Scientist: The target is cytochrome c from Taibaiella sp.: MKKMVLAFLGATLLAACGQNEQKQDSGPAEAEVPGRQLFQSNCAQCHAAKEDRTGPALSGAIGRWGGDTAKMIAFVKNSQQVIATDGENSYAGKLYIKWNKSVMPLHTSLSDAEVMDILRYMDK

The starting design is a 66-residue minibinder: SPVSEEDKKRIEELYPEMDKYIKELEKKGDKAAKMMRDILDNMKEKGPKNPMEAKQYIQVLESFLQ

Computed backbone of the complex, before any changes:
């Protein structure tokens, strides 16, 4: 019989960044959750749905942007460009100021459709 | 984690290029210049705190200069 020394060795959960697990994928919902995987890969290190972290909580974000998903797509892809062009009195400008002028990474490798998948997922 | 010397050097090379670009926009009266100046000034004042933030600084600066 083999030894079963499954020492849990505290390695377990210290990697808070960039983990990509599927723990609820037990139905035909795989195609219905592409935004979840994209969110976890691109956003979750700084954002949560219901609590602020490095960046703001994202649940309800589409409503806070007035439903302007085109602008939100541009902001996700290059937030600093939208802040610059829309100015300090825009929602993007106010968000930048509120969040202590934090720099958000570019996501220019994501397509508009992929960003929309993220937005639909996170808005729940 | 400390920011690499390579990334520090790249950022310091990009700051004057960004300043020059913003000055061109200011001369044209481009309304984006005001917030671009604020973004640059804030980046210079704070500096990147870690390697991930340093990569973000480089991406942002390069995207403005494209």
């Amino acid at each position: 019989m083999k030894k079963m020394v499954l020492a849990f060795l505290g390695a377990t959960l210290l990697a808070a960044c960039g983990q990509n697990e599927q723990k609820q994928d037990s139905g035909p919902a795989e195609a219905e959750v592409p935004g979840r995987q994209l969110f976890q890969s691109n956003c979750a290190q700084c954002h949560a749905a219901k609590e602020d972290r490095t960046g703001p909580a994202l649940s309800g974000a589409i409503g806070r942007w007035g439903g302007d998903t085109a602008k939100m797509i541009a902001f996700v892809k290059n937030s600093q460009q939208v802040i610059a062009t829309d100015g300090e009195n825009s929602y993007a400008g106010k968000l930048y100021i509120k969040w202590n002028k934090s720099v958000m990474p570019l996501h220019t490798s994501l397509s508009d459709a992929e960003v929309m998948d993220i937005l639909r997922y996170m808005d729940k | 984690s400390p920011v690499s010397e390579e990334d520090k050097k790249r950022i310091e090379e990009l700051y004057p290029e960004m300043d020059k670009y913003i000055k061109e926009l200011e001369k044209k009266g481009d309304k984006a210049a005001k917030m671009m100046r604020d973004i640059l000034d804030n980046m210079k004042e704070k500096g990147p705190k870690n390697p991930m933030e340093a990569k973000q600084y480089i991406q942002v600066l390069e995207s403005f200069l494209q």

Where do they meet?

Colleague: On a target surface of helical residues, including Gln80, Ala84 and Tyr96, and loops bearing Asn78, Glu88 and the stretch from Asn100 to Leu106. The binder faces it with its second helix, including positions 32 to 46, and its third, including 55 to 64. Residues I mention from 78 upward are the target's, and the rest are the binder's. All structures and binding outcomes here come from computation, not experiment.

Scientist: The best design so far is the reference for each step. What about Met43 to Pro with Tyr57 to Phe? Met43 grazes the target's Val103, and Tyr57 rests against it.

Colleague: The pair is predicted to be severely damaging. No reliable pose emerges. Proline probably disrupts the second helix, though the substitutions aren't tested separately.

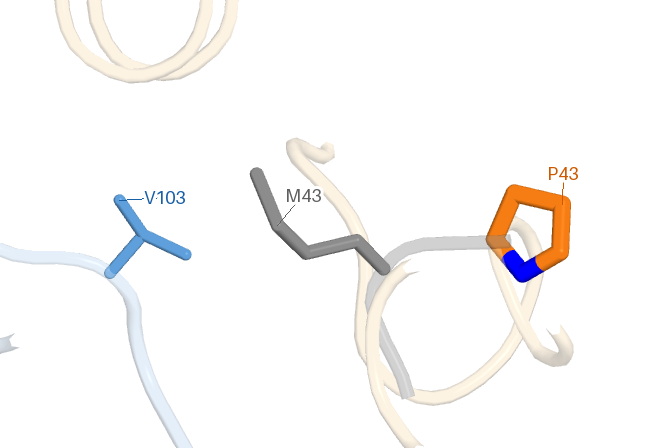
Met43 to Pro near Val103, overlaid on the reference pose, with the old side chain gray, the new one orange and target residues blue. In every panel, a dashed line is a polar contact in that particular model; only those that persist from model to model count as bonds in the text.

Scientist: Asp38 forms a salt bridge with Lys101. Suppose we combine Asp38 to Asn with Tyr57 to Asn?

Colleague: That underperforms in silico. Asn38 hydrogen-bonds to Lys101 but lacks the charge, and Asn57 hardly reaches Val103. Either loss could outweigh the extra packing by Met35 and Ile39.

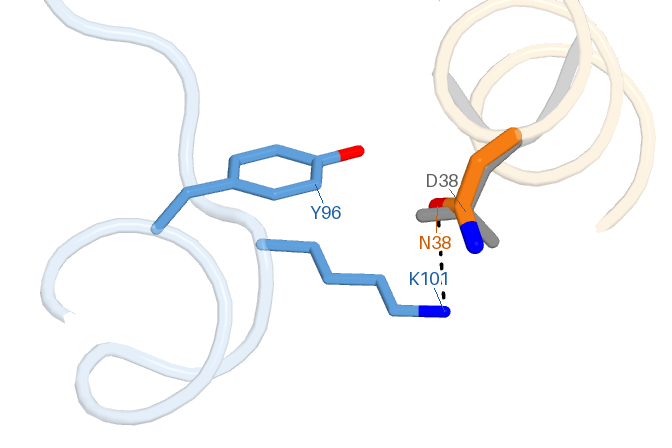
Asp38 to Asn, with the target's Tyr96 and Lys101.

Scientist: And Asn42 to Asp with Gln56 to Asn? Asn42 lies against Lys101 and hydrogen-bonds to its backbone, while Gln56 touches Pro105.

Colleague: This is a better predicted binder and becomes the reference. Asn56 keeps Pro105 and adds a hydrogen bond to Val103's backbone, which its shorter reach may suit. Asp42 loses its hydrogen bond but stays against Lys101, where a negative charge could help.

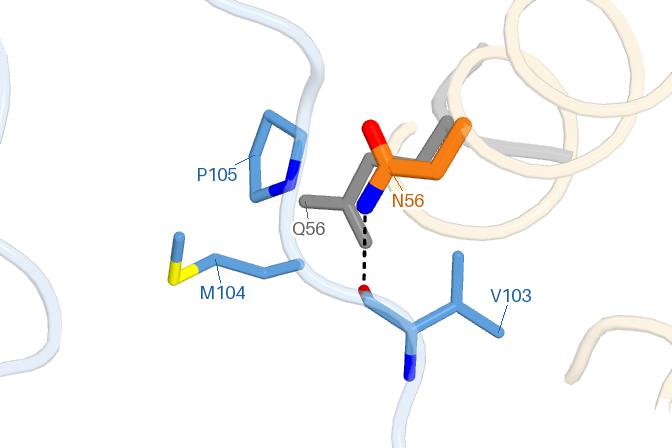
Gln56 to Asn, with the target's Val103, Met104 and Pro105.

Scientist: Met35 now contacts Ile83, Ala84, Glu88 and Tyr96, and Phe64 covers Gln80, Gln81 and Ala84. How do Met35 to Glu and Phe64 to Gln fare?

Colleague: They are predicted to be strongly deleterious. The placement becomes uncertain. Plausibly, two hydrophobic anchors disappear, and Glu35 brings a like charge toward Glu88.

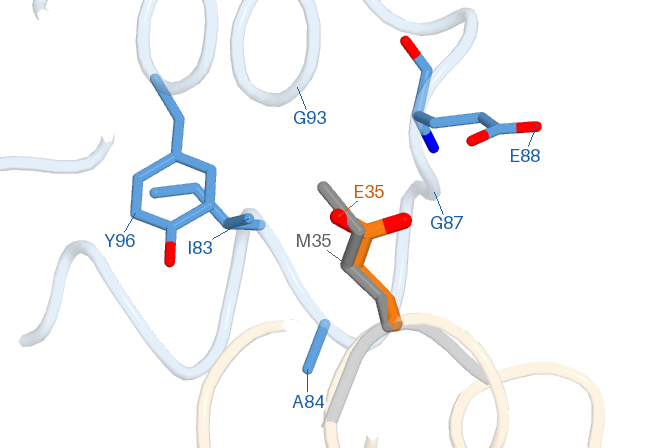
Met35 to Glu, overlaid on the reference pose near the target's Ile83, Ala84, Glu88 and Tyr96.

Scientist: Take Val60 to Phe with Phe64 to Leu. Val60 sits against Gln80 and Leu106.

Colleague: A far poorer predicted binder results, without a trustworthy pose. Both positions stay hydrophobic, so shape may matter: Phe60 could crowd the target while Leu64 covers less of it.

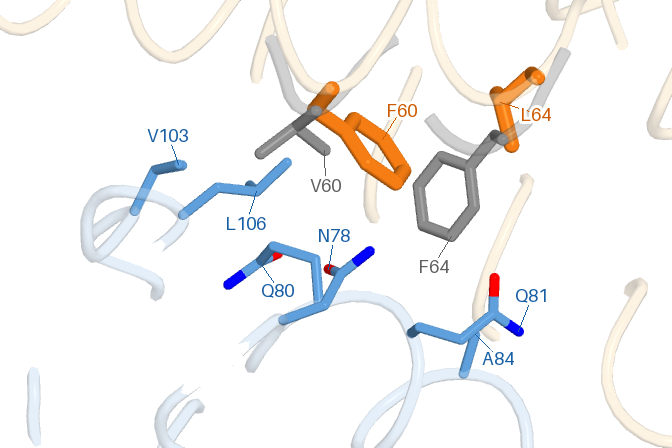
Val60 to Phe and Phe64 to Leu, overlaid on the reference pose near the target's Gln80, Gln81, Ala84 and Leu106.

Scientist: In this reference, Asp38 only brushes Tyr96, and Lys46 hydrogen-bonds to Asn100's backbone. What of Asp38 to Val with Lys46 to Ser?

Colleague: The variant underperforms in silico. Neither new residue holds a contact, and serine looks too short to reach Asn100. Despite some gains nearby, Lys34's salt bridge to Glu88 and Ile39's contact with Tyr96 also disappear.

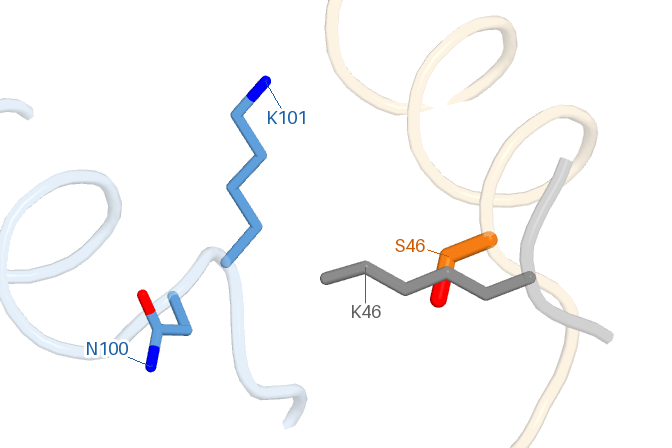
Lys46 to Ser, with the target's Asn100 and Lys101.

Scientist: How about Asp38 to Leu with Asn56 to Met, at the residue bonded to Val103's backbone?

Colleague: They are predicted to be deleterious. Leu38 meets Lys101, and Met56 lies against Val103 and Pro105, but the hydrogen bond is gone. That suggests packing cannot replace a polar partner for this loop.

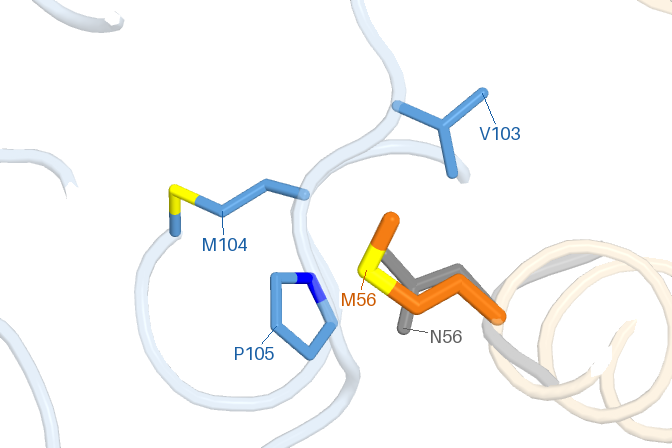
Asn56 to Met, with the target's Val103, Met104 and Pro105.

Scientist: Ile39 leans on Tyr96. What happens with Ile39 to Lys and Phe64 to Thr?

Colleague: Predicted binding is far poorer. No dependable pose is found. Lysine may bury a charge in a largely nonpolar patch, while threonine gives up the ring's broad coverage.

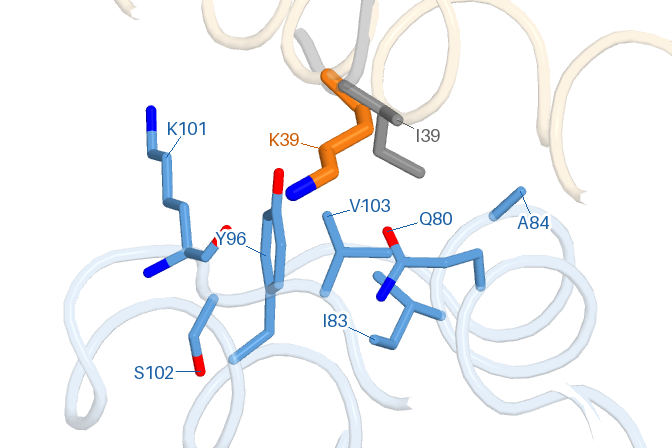
Ile39 to Lys, overlaid on the reference pose near the target's Gln80, Ile83, Ala84 and Tyr96.

Scientist: And Ile39 to Thr with Ala32 to Val, where the alanine touches Thr85?

Colleague: These are predicted to be neutral, so the reference stays. Thr39 hydrogen-bonds to Gln80 and Tyr96, and Val32 meets Ala84. Gains seem to balance losses, which include Ser63's hydrogen bond to Asn78.

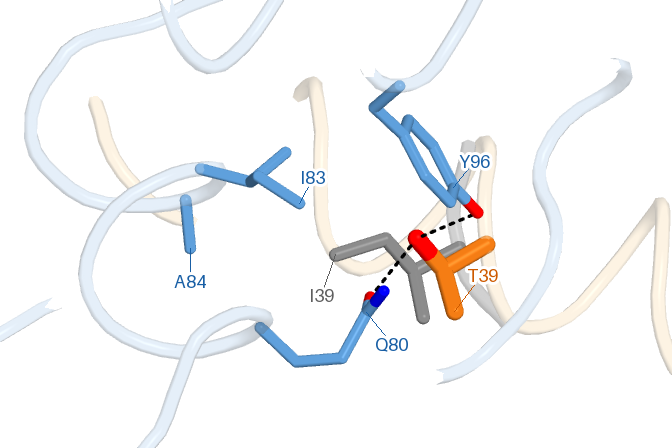
Ile39 to Thr, with the target's Gln80, Ile83, Ala84 and Tyr96.

Scientist: What about Val60 to Ile with Phe64 to Thr, both beside Gln80?

Colleague: It is a poorer predicted binder. Ile60 adds Val103 and Thr64 hydrogen-bonds to Gln80, but the ring's packing is lost, along with the grip of Asn56 and Tyr57 on Val103 and of Ser63 on Asn78. The third helix may sit less well.

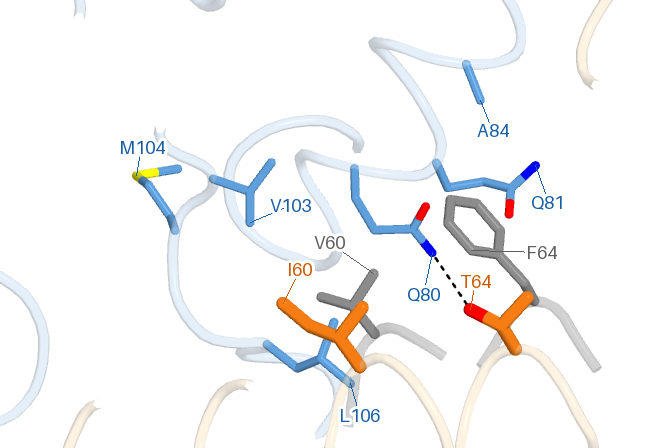
Val60 to Ile and Phe64 to Thr, with the target's Gln80, Gln81, Ala84, Val103 and Leu106.

Scientist: Consider Met35 to Gln, by Ile83 and Tyr96, with Tyr57 to His, by Val103.

Colleague: Together they are predicted to be damaging. His57 keeps Val103. Gln35 hydrogen-bonds to Glu88's backbone but leaves Tyr96, perhaps a poor trade for methionine's nonpolar contact.

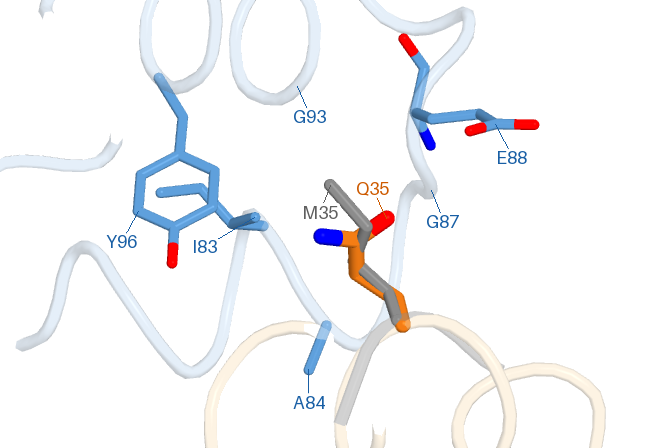
Met35 to Gln, with the target's Ile83, Ala84, Gly87, Glu88 and Tyr96.

Scientist: Then Ile39 to Val with Ser63 to Ala, at the contacts with Tyr96 and Asn78?

Colleague: That underperforms badly in silico. Val39 still meets Tyr96, while Ala63 only skims Asn78 and Leu106. Ser63's hydrogen bond also vanished in the neutral step, so the contacts don't explain a drop this large.

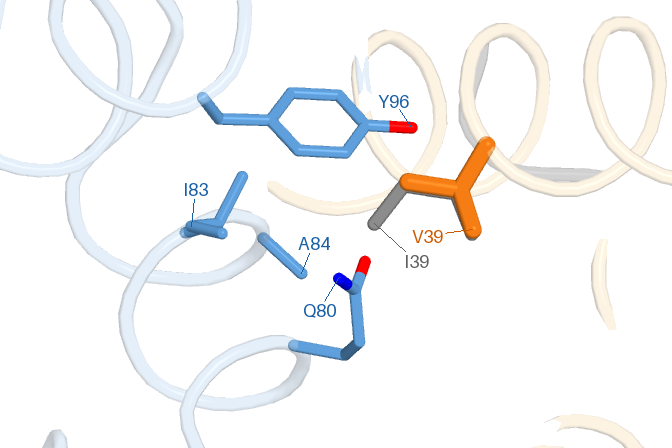
Ile39 to Val, with the target's Gln80, Ile83, Ala84 and Tyr96.

Scientist: And Asp38 to Asn, at the edge of Tyr96, with Phe64 to Ile, over Gln80, Gln81 and Ala84?

Colleague: The pair is predicted to be strongly deleterious. Asn38 just grazes Glu88, and Ile64 scarcely reaches Gln81. A branched side chain apparently cannot cover this helical surface as a flat ring does.

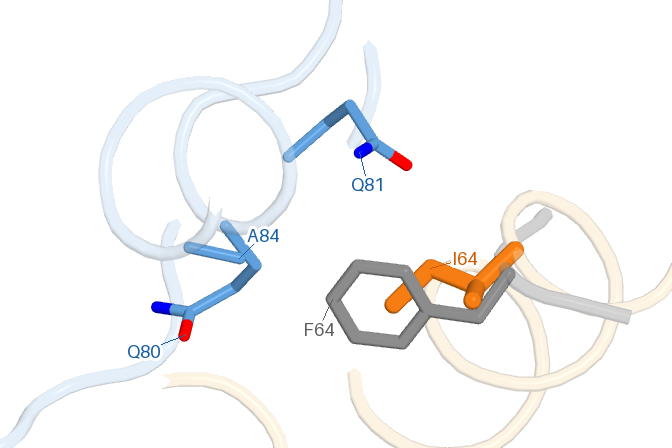
Phe64 to Ile, with the target's Gln80, Gln81 and Ala84.

Scientist: What about Asp38 to Val with Ile39 to Met, both next to Tyr96?

Colleague: This outperforms the reference in silico and replaces it. Met39 spans Gln80, Ile83, Ala84 and Tyr96, probably because a long, flexible side chain fills the space better. Val38 lies along Lys101. It also appeared in a poorer variant, so its own contribution is unclear.

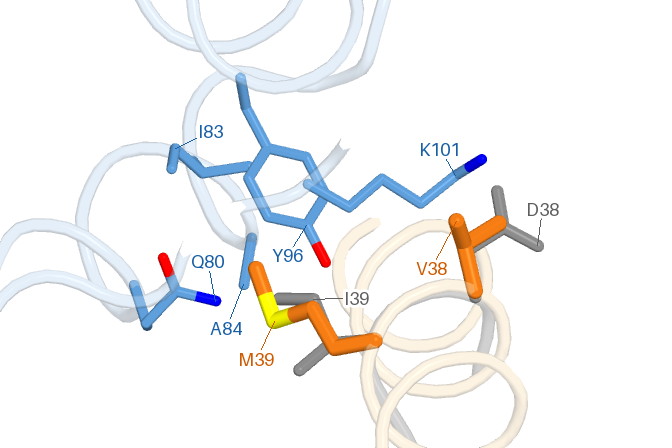
Ile39 to Met and Asp38 to Val, with the target's Gln80, Ile83, Ala84, Tyr96 and Lys101.

Scientist: How do Lys44 to Met and Asn50 to Ser fare? Neither original residue holds a target contact.

Colleague: They are predicted to be tolerated, with no real gain, and aren't kept. Both replacements, Ser50 in a loop, remain off the interface.

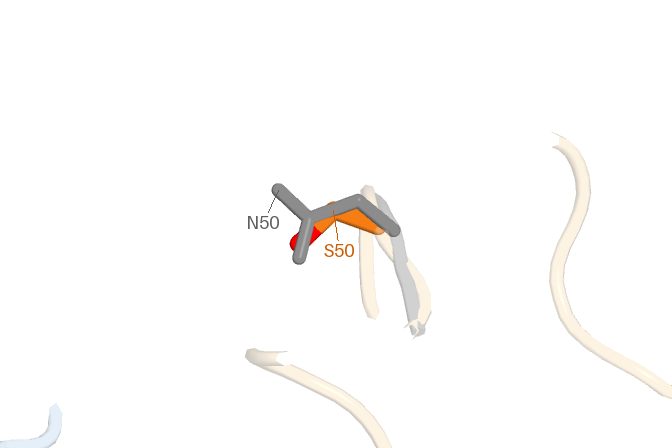
Asn50 to Ser, with no target residue close enough to show.

Scientist: And Lys44 to Met with Lys55 to Gln, another residue without a lasting contact?

Colleague: The effect is predicted to be neutral, leaving the reference unchanged. Neither new side chain engages the target, which probably explains it.

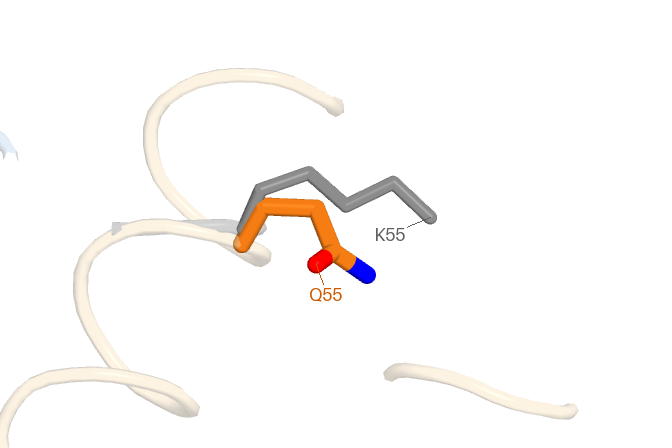
Lys55 to Gln, with no target residue nearby.

Scientist: Met35 currently touches Ile83, Gly87, Glu88 and Tyr96, while Glu45 has no steady partner. What about Met35 to Phe with Glu45 to Lys?

Colleague: That is a much poorer predicted binder. Phe35 keeps Ile83 and Tyr96 but loses Gly87 and Glu88, so a rigid ring may fit badly. Lys45 makes no lasting contact, though its reversed charge could contribute.

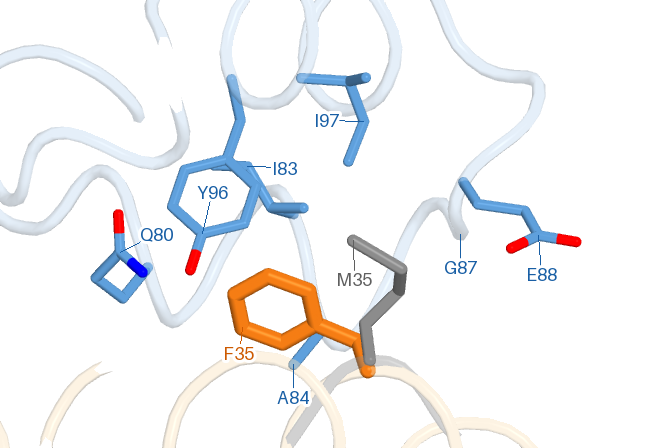
Met35 to Phe, with the target's Ile83, Gly87, Glu88 and Tyr96.

Scientist: Which design is best overall?

Colleague: The one carrying Asp38 to Val, Ile39 to Met, Asn42 to Asp and Gln56 to Asn. It is a far better predicted binder than the start, with a confidently modelled interface: SPVSEEDKKRIEELYPEMDKYIKELEKKGDKAAKMMRVMLDDMKEKGPKNPMEAKNYIQVLESFLQ

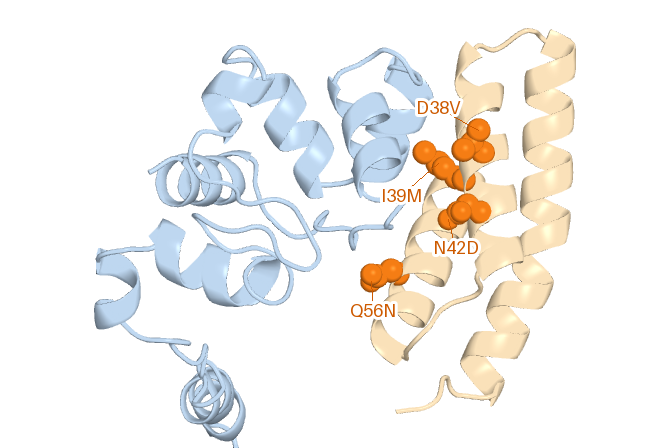
The final complex, with the target pale blue, the binder pale orange and the substituted side chains as orange spheres.

Scientist: So what does this target want?

Colleague: The predictions favor flexible methionines at binder positions 35 and 39 against the target's Ile83 and Tyr96, and phenylalanine at 64 over Gln80, Gln81 and Ala84. Along the target's loop, they favor Asn56 bonding to Val103's backbone, Tyr57 and a compact Val60 against Val103, and Val38 and Asp42 beside Lys101. Polar links from Lys34 to Glu88, Lys46 to Asn100 and Ser63 to Asn78 complete the interface.

They argue against proline within the second helix, charges at 35 or 39, rings at 35 or 60, and smaller residues at 64. Since the substitutions come in pairs, each of these preferences remains an inference.